# Substitutions in a minibinder against an ACT domain-containing protein

Target sequence: MAIRRYADDLRKSDKFNHKGKIDYEISMKTNIYDVNFVRNYQVVNNLALLYDKVKPGKGDFLNLSVGSHEVSLAVSEKFRSEVDELIKNEEILHTKENMVAITISFSGDFLKTPGILYMATRKLAWENINLTEIVSTMNELTFVIEKEDSIKALDVLQSFFDEEI

Starting binder: SAEDRTIDALARFFRNNGIFDAREMVRHFAGYLFDDDEFERFVADLEDFVRRHGLDLYDPADARRVVRHLWDAIDEFMASR

Computed backbone of the complex, before any changes:
């Protein structure tokens, strides 16, 4: 969608990347509850009210993605009981607890990094890290990973971005 | 396997972002990695795969097959470089 058009514009301006020219930050949030359920817009609207309660400055995490067939929700464990009540009558496709969300935040030329999604996911898979969810915003890429893999995943991603960005 | 789980996560990522066509899948997955000719070849290959197998990219199982095909094709190409 919007990221693709922006990426194309940036690539036209500089074909020779200077590795390490793009500043980035990696952050990790623990105690993530990850759930997928069959799409129901009324439930989605009720879950969206959680954005009023989530305080990112306090370390809370919330991502709500509504696809054509399913809803994907990753949220801080402290909100699990409220989430479970809101979705109790829905068809649950997947739940996982004790997840970790690793977010890479880019400053500037994020989209000049060739094949960032392929390269990052390839590296994680090569290291035998189980990737549960991929979430992207304009300047952020988030991987939801099991707690057991979190330190290794952080090391893999940090090394990758140090070398390729 | 970790690779299988990665393919699942990628297919879900595309669905959640409204990416239901081969060209957008290639661009979002490996956008700037290829020159223009290589990019068009991957798009054509992926479109041909979808067409030859009668796949519906709105169907999660079919989308997963398409993402697997794309993953394998890019891996093979990168290994040959």
């Amino acid at each position: 969608m919007a990221i693709r058009r922006y990426a194309d514009d940036l690539r036209k301006s500089d074909k020779f990347n200077h590795k390490g020219k793009i500043d980035y930050e990696i952050s990790m949030k623990t105690n993530i509850y990850d759930v997928n359920f069959v799409r129901n817009y009324q439930v989605v609207n009720n879950l969206a009210l959680l954005y009023d309660k989530v305080k990112p400055g306090k370390g809370d995490f919330l991502n709500l993605s509504v696809g054509s067939h399913e809803v994907s929700l990753a949220v801080s464990e402290k909100f699990r009981s409220e989430v479970d009540e809101l979705i109790k009558n829905e068809e649950i496709l997947h739940t996982k607890e004790n997840m970790v969300a690793i977010t890479i935040s880019f400053s500037g030329d994020f989209l000049k990094t060739p094949g960032i999604l392929y390269m990052a996911t390839r590296k994680l898979a090569w290291e035998n890290i189980n990737l549960t969810e991929i979430v992207s915003t304009m300047n952020e890429l988030t991987f939801v990973i099991e707690k057991e893999d979190s330190i290794k995943a952080l090391d893999v991603l940090q090394s990758f971005f140090d070398e390729e960005i | 396997s970790a690779e299988d789980r990665t393919i699942d996560a990628l297919a879900r990522f595309f669905r959640n972002n409204g990416i239901f066509d081969a060209r957008e899948m290639v661009r979002h997955f490996a956008g700037y990695l290829f020159d223009d000719d290589e990019f068009e070849r991957f798009v054509a290959d992926l479109e041909d795969f979808v067409r030859r197998h009668g796949l519906d990219l709105y169907d999660p199982a079919d989308a997963r097959r398409v993402v697997r095909h794309l993953w394998d094709a890019i891996d093979e190409f990168m290994a040959s470089r």

All structures here were modeled, so every effect on binding is a prediction rather than a measurement.

## F13Y, F29M and I74S

In the starting binder, F13 on helix 1 lay against target L117, I134 and S136. F29 on helix 2 touched target L117 and Y118, and I74 on helix 4 also met Y118. Substituting all three left predicted binding about the same, so the starting design stayed.

Y13 and S74 kept the same partners, while M29 lost target L117 but preserved a backbone hydrogen bond to Y118. That continuity may explain the tolerance.

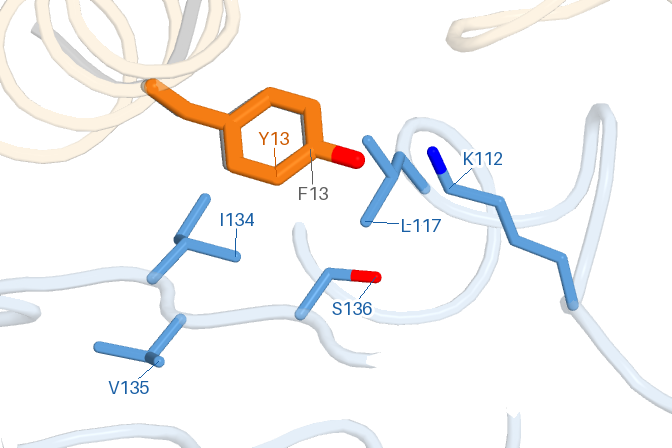
F13Y, with the old side chain gray, the new one orange, and target residues including L117, I134 and S136 blue. The close-ups each come from a single predicted structure, whose polar contacts are dashed; the description keeps to bonds found in a majority of the models.

## R5S and N16H

On helix 1, R5 hydrogen-bonded to target N130 but sat near the target's similarly charged K96, while N16 hydrogen-bonded to target S72. This variant was predicted to strengthen binding and became the best design so far.

S5 still touched target N130 and bonded to the backbone of L131. H16 rested on target S65 and hydrogen-bonded to E70. Less charge repulsion and the new hydrogen bonds could both have helped, though neither substitution was tested alone.

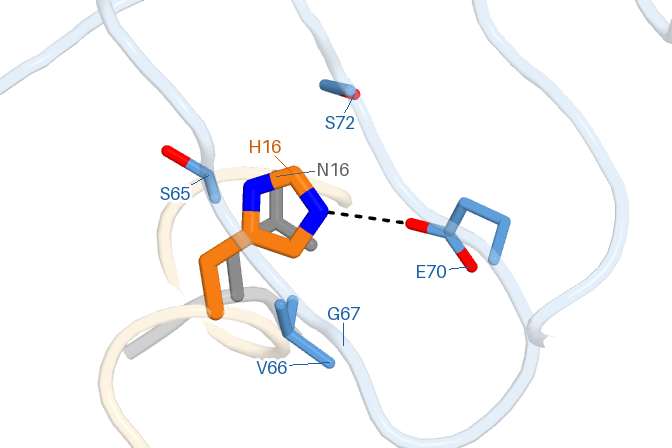
N16H beside target S65, E70 and S72.

## A2E and D36K

A2, at the start of helix 1, nestled against target N128 and I129; D36 on helix 3 had no stable target contact. The pair was predicted to weaken binding greatly and was dropped.

The variant could not be placed reliably on the target, leaving no contacts to explain the loss.

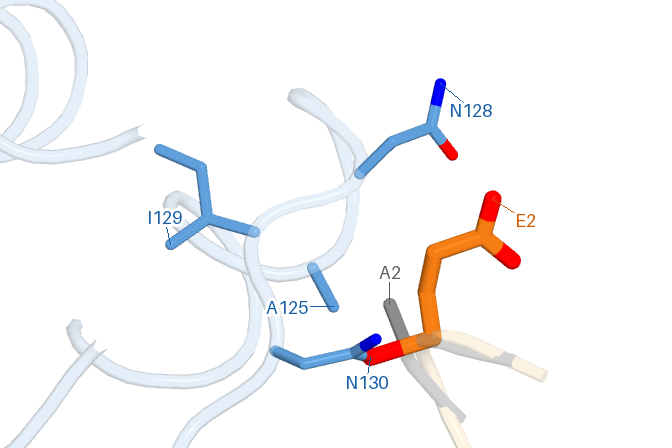
A2E near target N128, I129 and N130.

## F13Y, F29L and M78E

F13 touched target L117, I134 and S136, while F29 and helix 4's M78 both leaned on target Y118. Predicted binding hardly moved, and the substitutions were not kept.

Y13 added a hydrogen bond to target S136 and L29 reached target L117, but E78 lost its hold on the target. Gains and losses may have canceled.

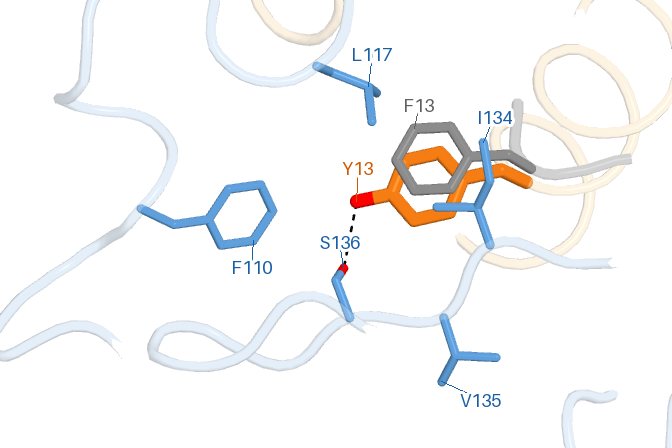
F13Y among target F110, L117, I134 and S136.

## S5G, Y32W and E40S

S5 bonded to the backbone of target L131, the loop residue Y32 rested on target P114, and E40 on helix 3 had no regular partner. Together, the substitutions were predicted to weaken binding and were discarded.

W32 additionally reached target R11 and T113, but G5 lost the hydrogen bond. That loss, along with glycine's tendency to loosen helices, may have outweighed the larger ring's contacts.

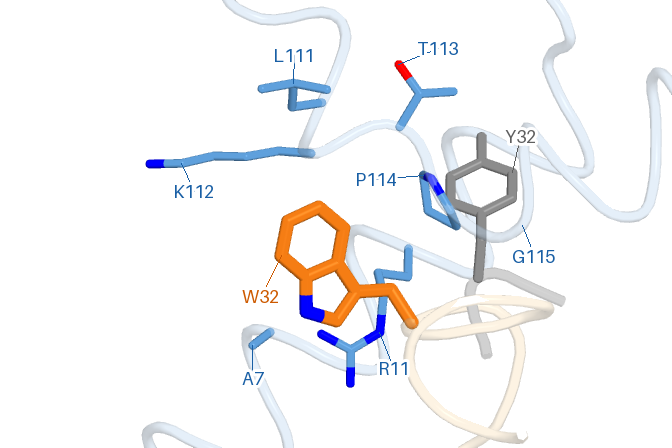
Y32W with target R11, T113 and P114.

## E40Q and I74Y

E40 made no lasting target contact, whereas I74 sat against target Y118. This variant was predicted to weaken binding sharply and was set aside.

Q40 remained unengaged and Y74 still met target Y118, so the contacts do not explain the result. An aromatic ring may be too bulky at position 74.

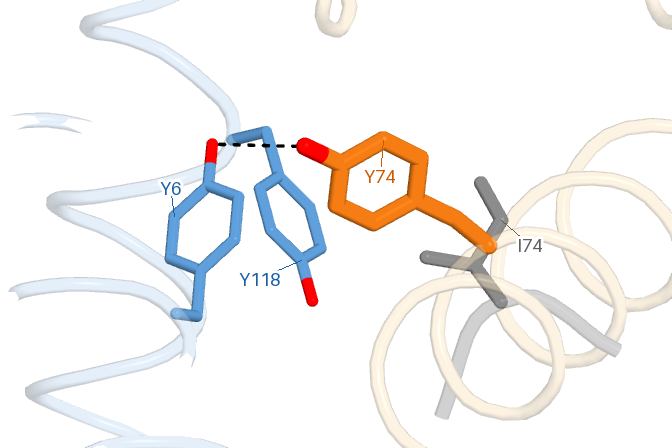
I74Y beside target Y6 and Y118.

## A2S and A30D

A2 touched target N128 and I129, and A30, in the loop after helix 2, grazed target G115 and Y118. Replacing both was predicted to weaken binding, so the alanines stayed.

S2 gained hydrogen bonds to target N128, I129 and N130. However, target Y118 lost its backbone bond with binder F29 and its packing with binder L33. A charge at position 30 may have unsettled the loop.

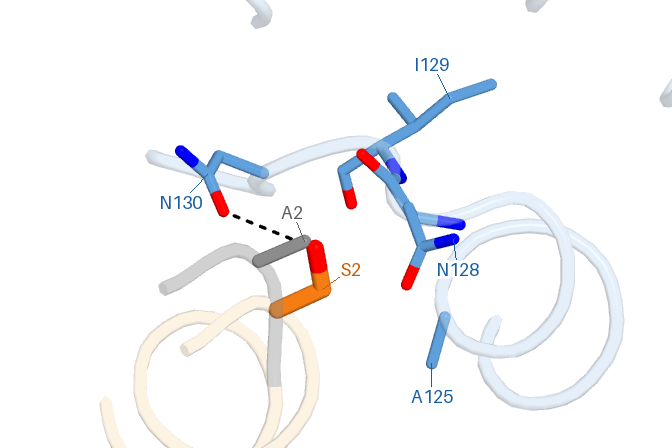
A2S with target N128, I129 and N130.

## Y32E, P60L and D75L

Y32 lay on target P114. On helix 4, P60 touched target H69 and D75 formed a salt bridge with target R122. The combination was predicted to weaken binding and was not retained.

E32 still met target P114, L60 lost its contact, and L75 packed against target R122 without the salt bridge. Aromatic rings stack well on proline, so removing Y32's ring is one plausible cause.

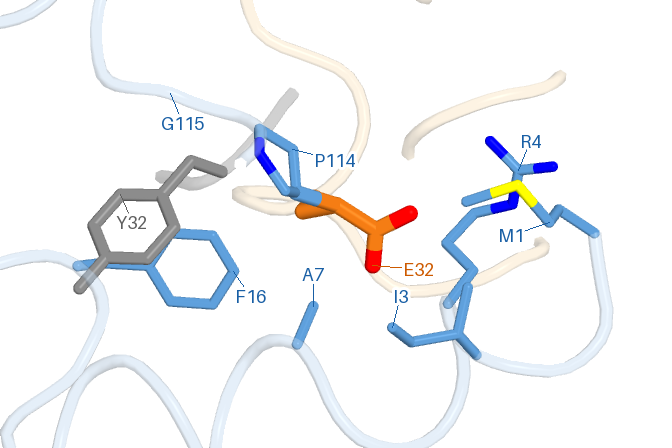
Y32E near target R4, P114 and G115.

## S5F and R12T

S5 bonded to the target backbone at L131. Further along helix 1, R12 did likewise at target T132 and formed a salt bridge with E133. The variant was predicted to weaken binding and went no further.

F5 merely packed against target N130, and T12 only brushed target E70. Losing those polar links probably loosened the helix's grip.

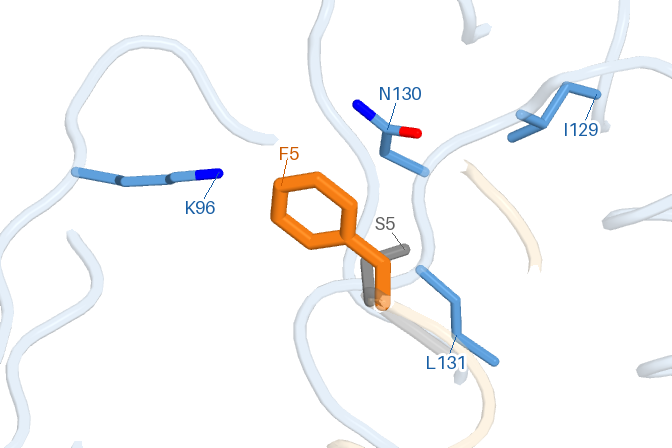
S5F beside target K96, N130 and L131.

## A2M and F34D

A2 lay against target N128 and I129, while the loop residue F34 had no consistent target contact. These substitutions were predicted to weaken binding severely and were rejected.

M2 touched target A125 and N128, and D34 found no partner. Target Y118 again lost its bond to binder F29 and its packing with L33, suggesting that F34 might support the loop from within the binder.

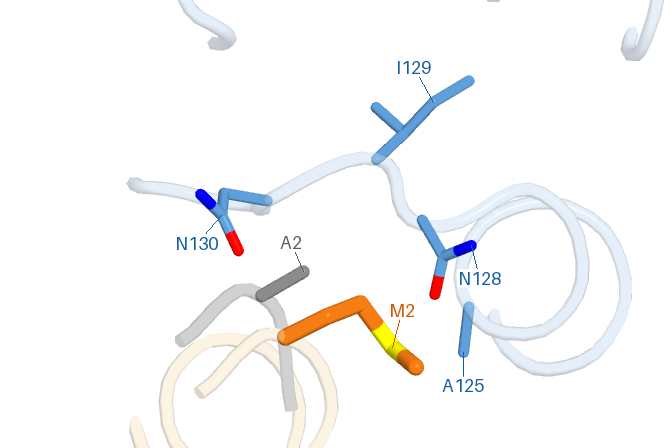
A2M with target A125, N128 and I129.

## S5R, T6I and I74V

S5 engaged target N130 and L131, its neighbor T6 touched target T121, and I74 met target Y118. Binding was predicted to stay roughly level, leaving the best design so far in place.

I6 spread onto target L124, A125 and L131, and V74 kept its partner. R5 formed a salt bridge with target E146 but again sat near K96 and lacked serine's backbone bond. These effects may have offset one another.

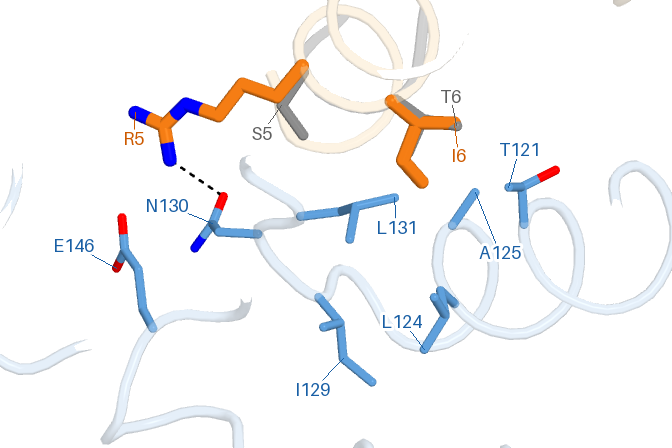
T6I and S5R among target T121, L124, N130 and E146.

## S5E, R12P and F39Y

S5 and R12 tied helix 1 to target L131, T132 and E133; F39 on helix 3 had no stable target partner. Changing them was predicted to weaken binding, and the variant was dropped.

E5 retained only packing with target N130, P12 skimmed target E70, and the binder shifted position. The missing polar links probably mattered, and proline may also have distorted the helix.

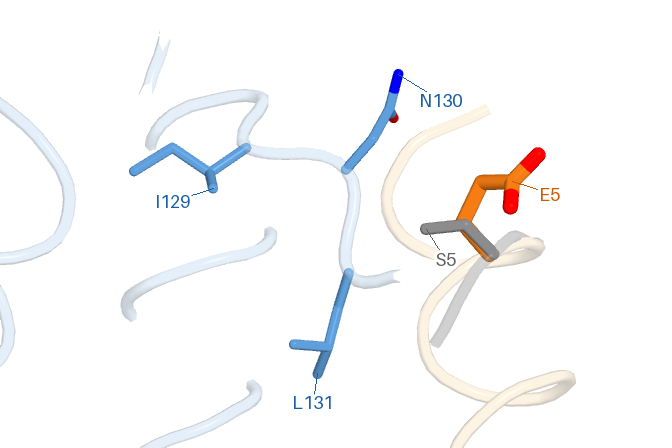
S5E near target I129, N130 and L131.

## S1H and R27H

The binder's N-terminal S1 lightly touched target N130, and R27 on helix 2 had no persistent contact in the best design so far. Predicted binding was essentially unchanged, and neither histidine was kept.

Both were as detached as the residues they replaced, which likely explains the result.

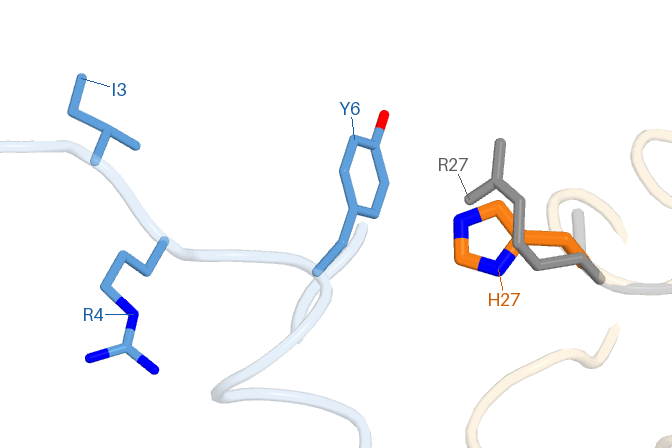
R27H with target I3, R4 and Y6.

## L10Q, R12Q and G31K

L10 on helix 1 sat against the target's hydrophobic L117 and I134, R12 held target T132 and E133, and the loop's G31 grazed target G115. This set was predicted to weaken binding by a wide margin and was discarded.

Q10 traded its packing for a hydrogen bond to target T121. Q12 bonded to target E133 without a salt bridge, K31 had no firm contact, and F29 lost its backbone bond. Placing a polar group in a hydrophobic patch probably contributed.

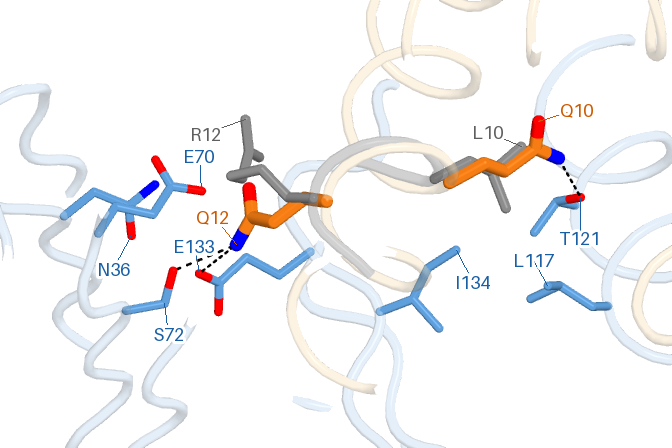
R12Q and L10Q among target L117, T121, E133 and I134.

## F13Y, H28R and D75V

F13 rested on target L117, I134 and S136, H28 on helix 2 just reached target L117, and D75 paired with target R122. The three substitutions were predicted to strengthen binding and were carried forward.

Y13 kept its packing and hydrogen-bonded to target S136, R28 lay against target L111, and V75 packed against target R122. Earlier variants containing F13Y had been neutral, so its hydroxyl cannot take sole credit. The salt bridge at position 75 appeared dispensable here.

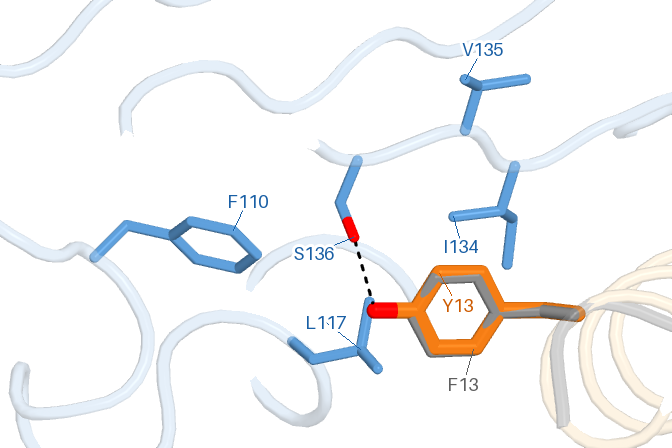
F13Y beside target L117, I134 and S136.

## Y32V and M78Q

Y32 now covered target L111, K112 and P114, while M78 touched target Y118. Substituting both was predicted to weaken binding, so neither change was adopted.

V32 contacted target P114, G115 and M119, and Q78 hydrogen-bonded to target Y118 and R122. The new bonds apparently could not make up for removing an aromatic ring and a nonpolar methionine.

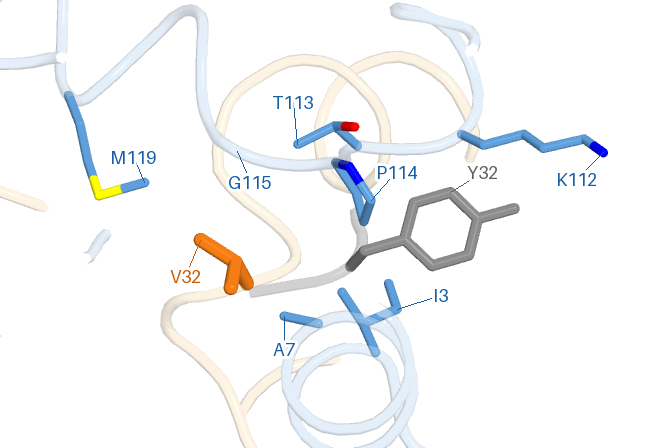
Y32V with target K112, P114, G115 and M119.

## The resulting design

The overall best carried R5S, F13Y, N16H, H28R and D75V. It was predicted to bind far more strongly than the starting design, with a confidently modeled interface.

Final binder: SAEDSTIDALARYFRHNGIFDAREMVRRFAGYLFDDDEFERFVADLEDFVRRHGLDLYDPADARRVVRHLWDAIVEFMASR

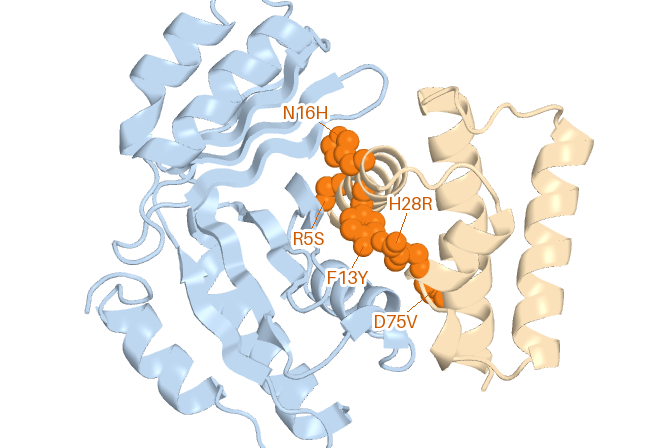
The final complex, with the target pale blue, the binder pale orange and the substituted side chains as orange spheres.

## What this target wants from a binder

The predictions favored a hydrophobic center on helix 1, with A9, L10 and an aromatic residue at 13 covering the target patch of L117, L131 and I134. Polar links surrounded it: a small hydroxyl at 5 for the backbone of target L131, arginine at 12 for target T132 and E133, and R15 and H16 for target E70.

They also favored enclosing target Y118 with binder F29, L33, I74 and M78 while preserving position 29's backbone bond. Nearby, the best design placed a tyrosine ring at 32 on target P114, R28 on target L111, and the nonpolar W71 and V75 on target R122.

Predicted binding suffered in variants that replaced A2, R12 or Y32, made position 10 polar, put aspartate at 30 or 34, or placed a bulky ring at 74. Each of those changes came with others, so they are patterns to avoid rather than isolated causes.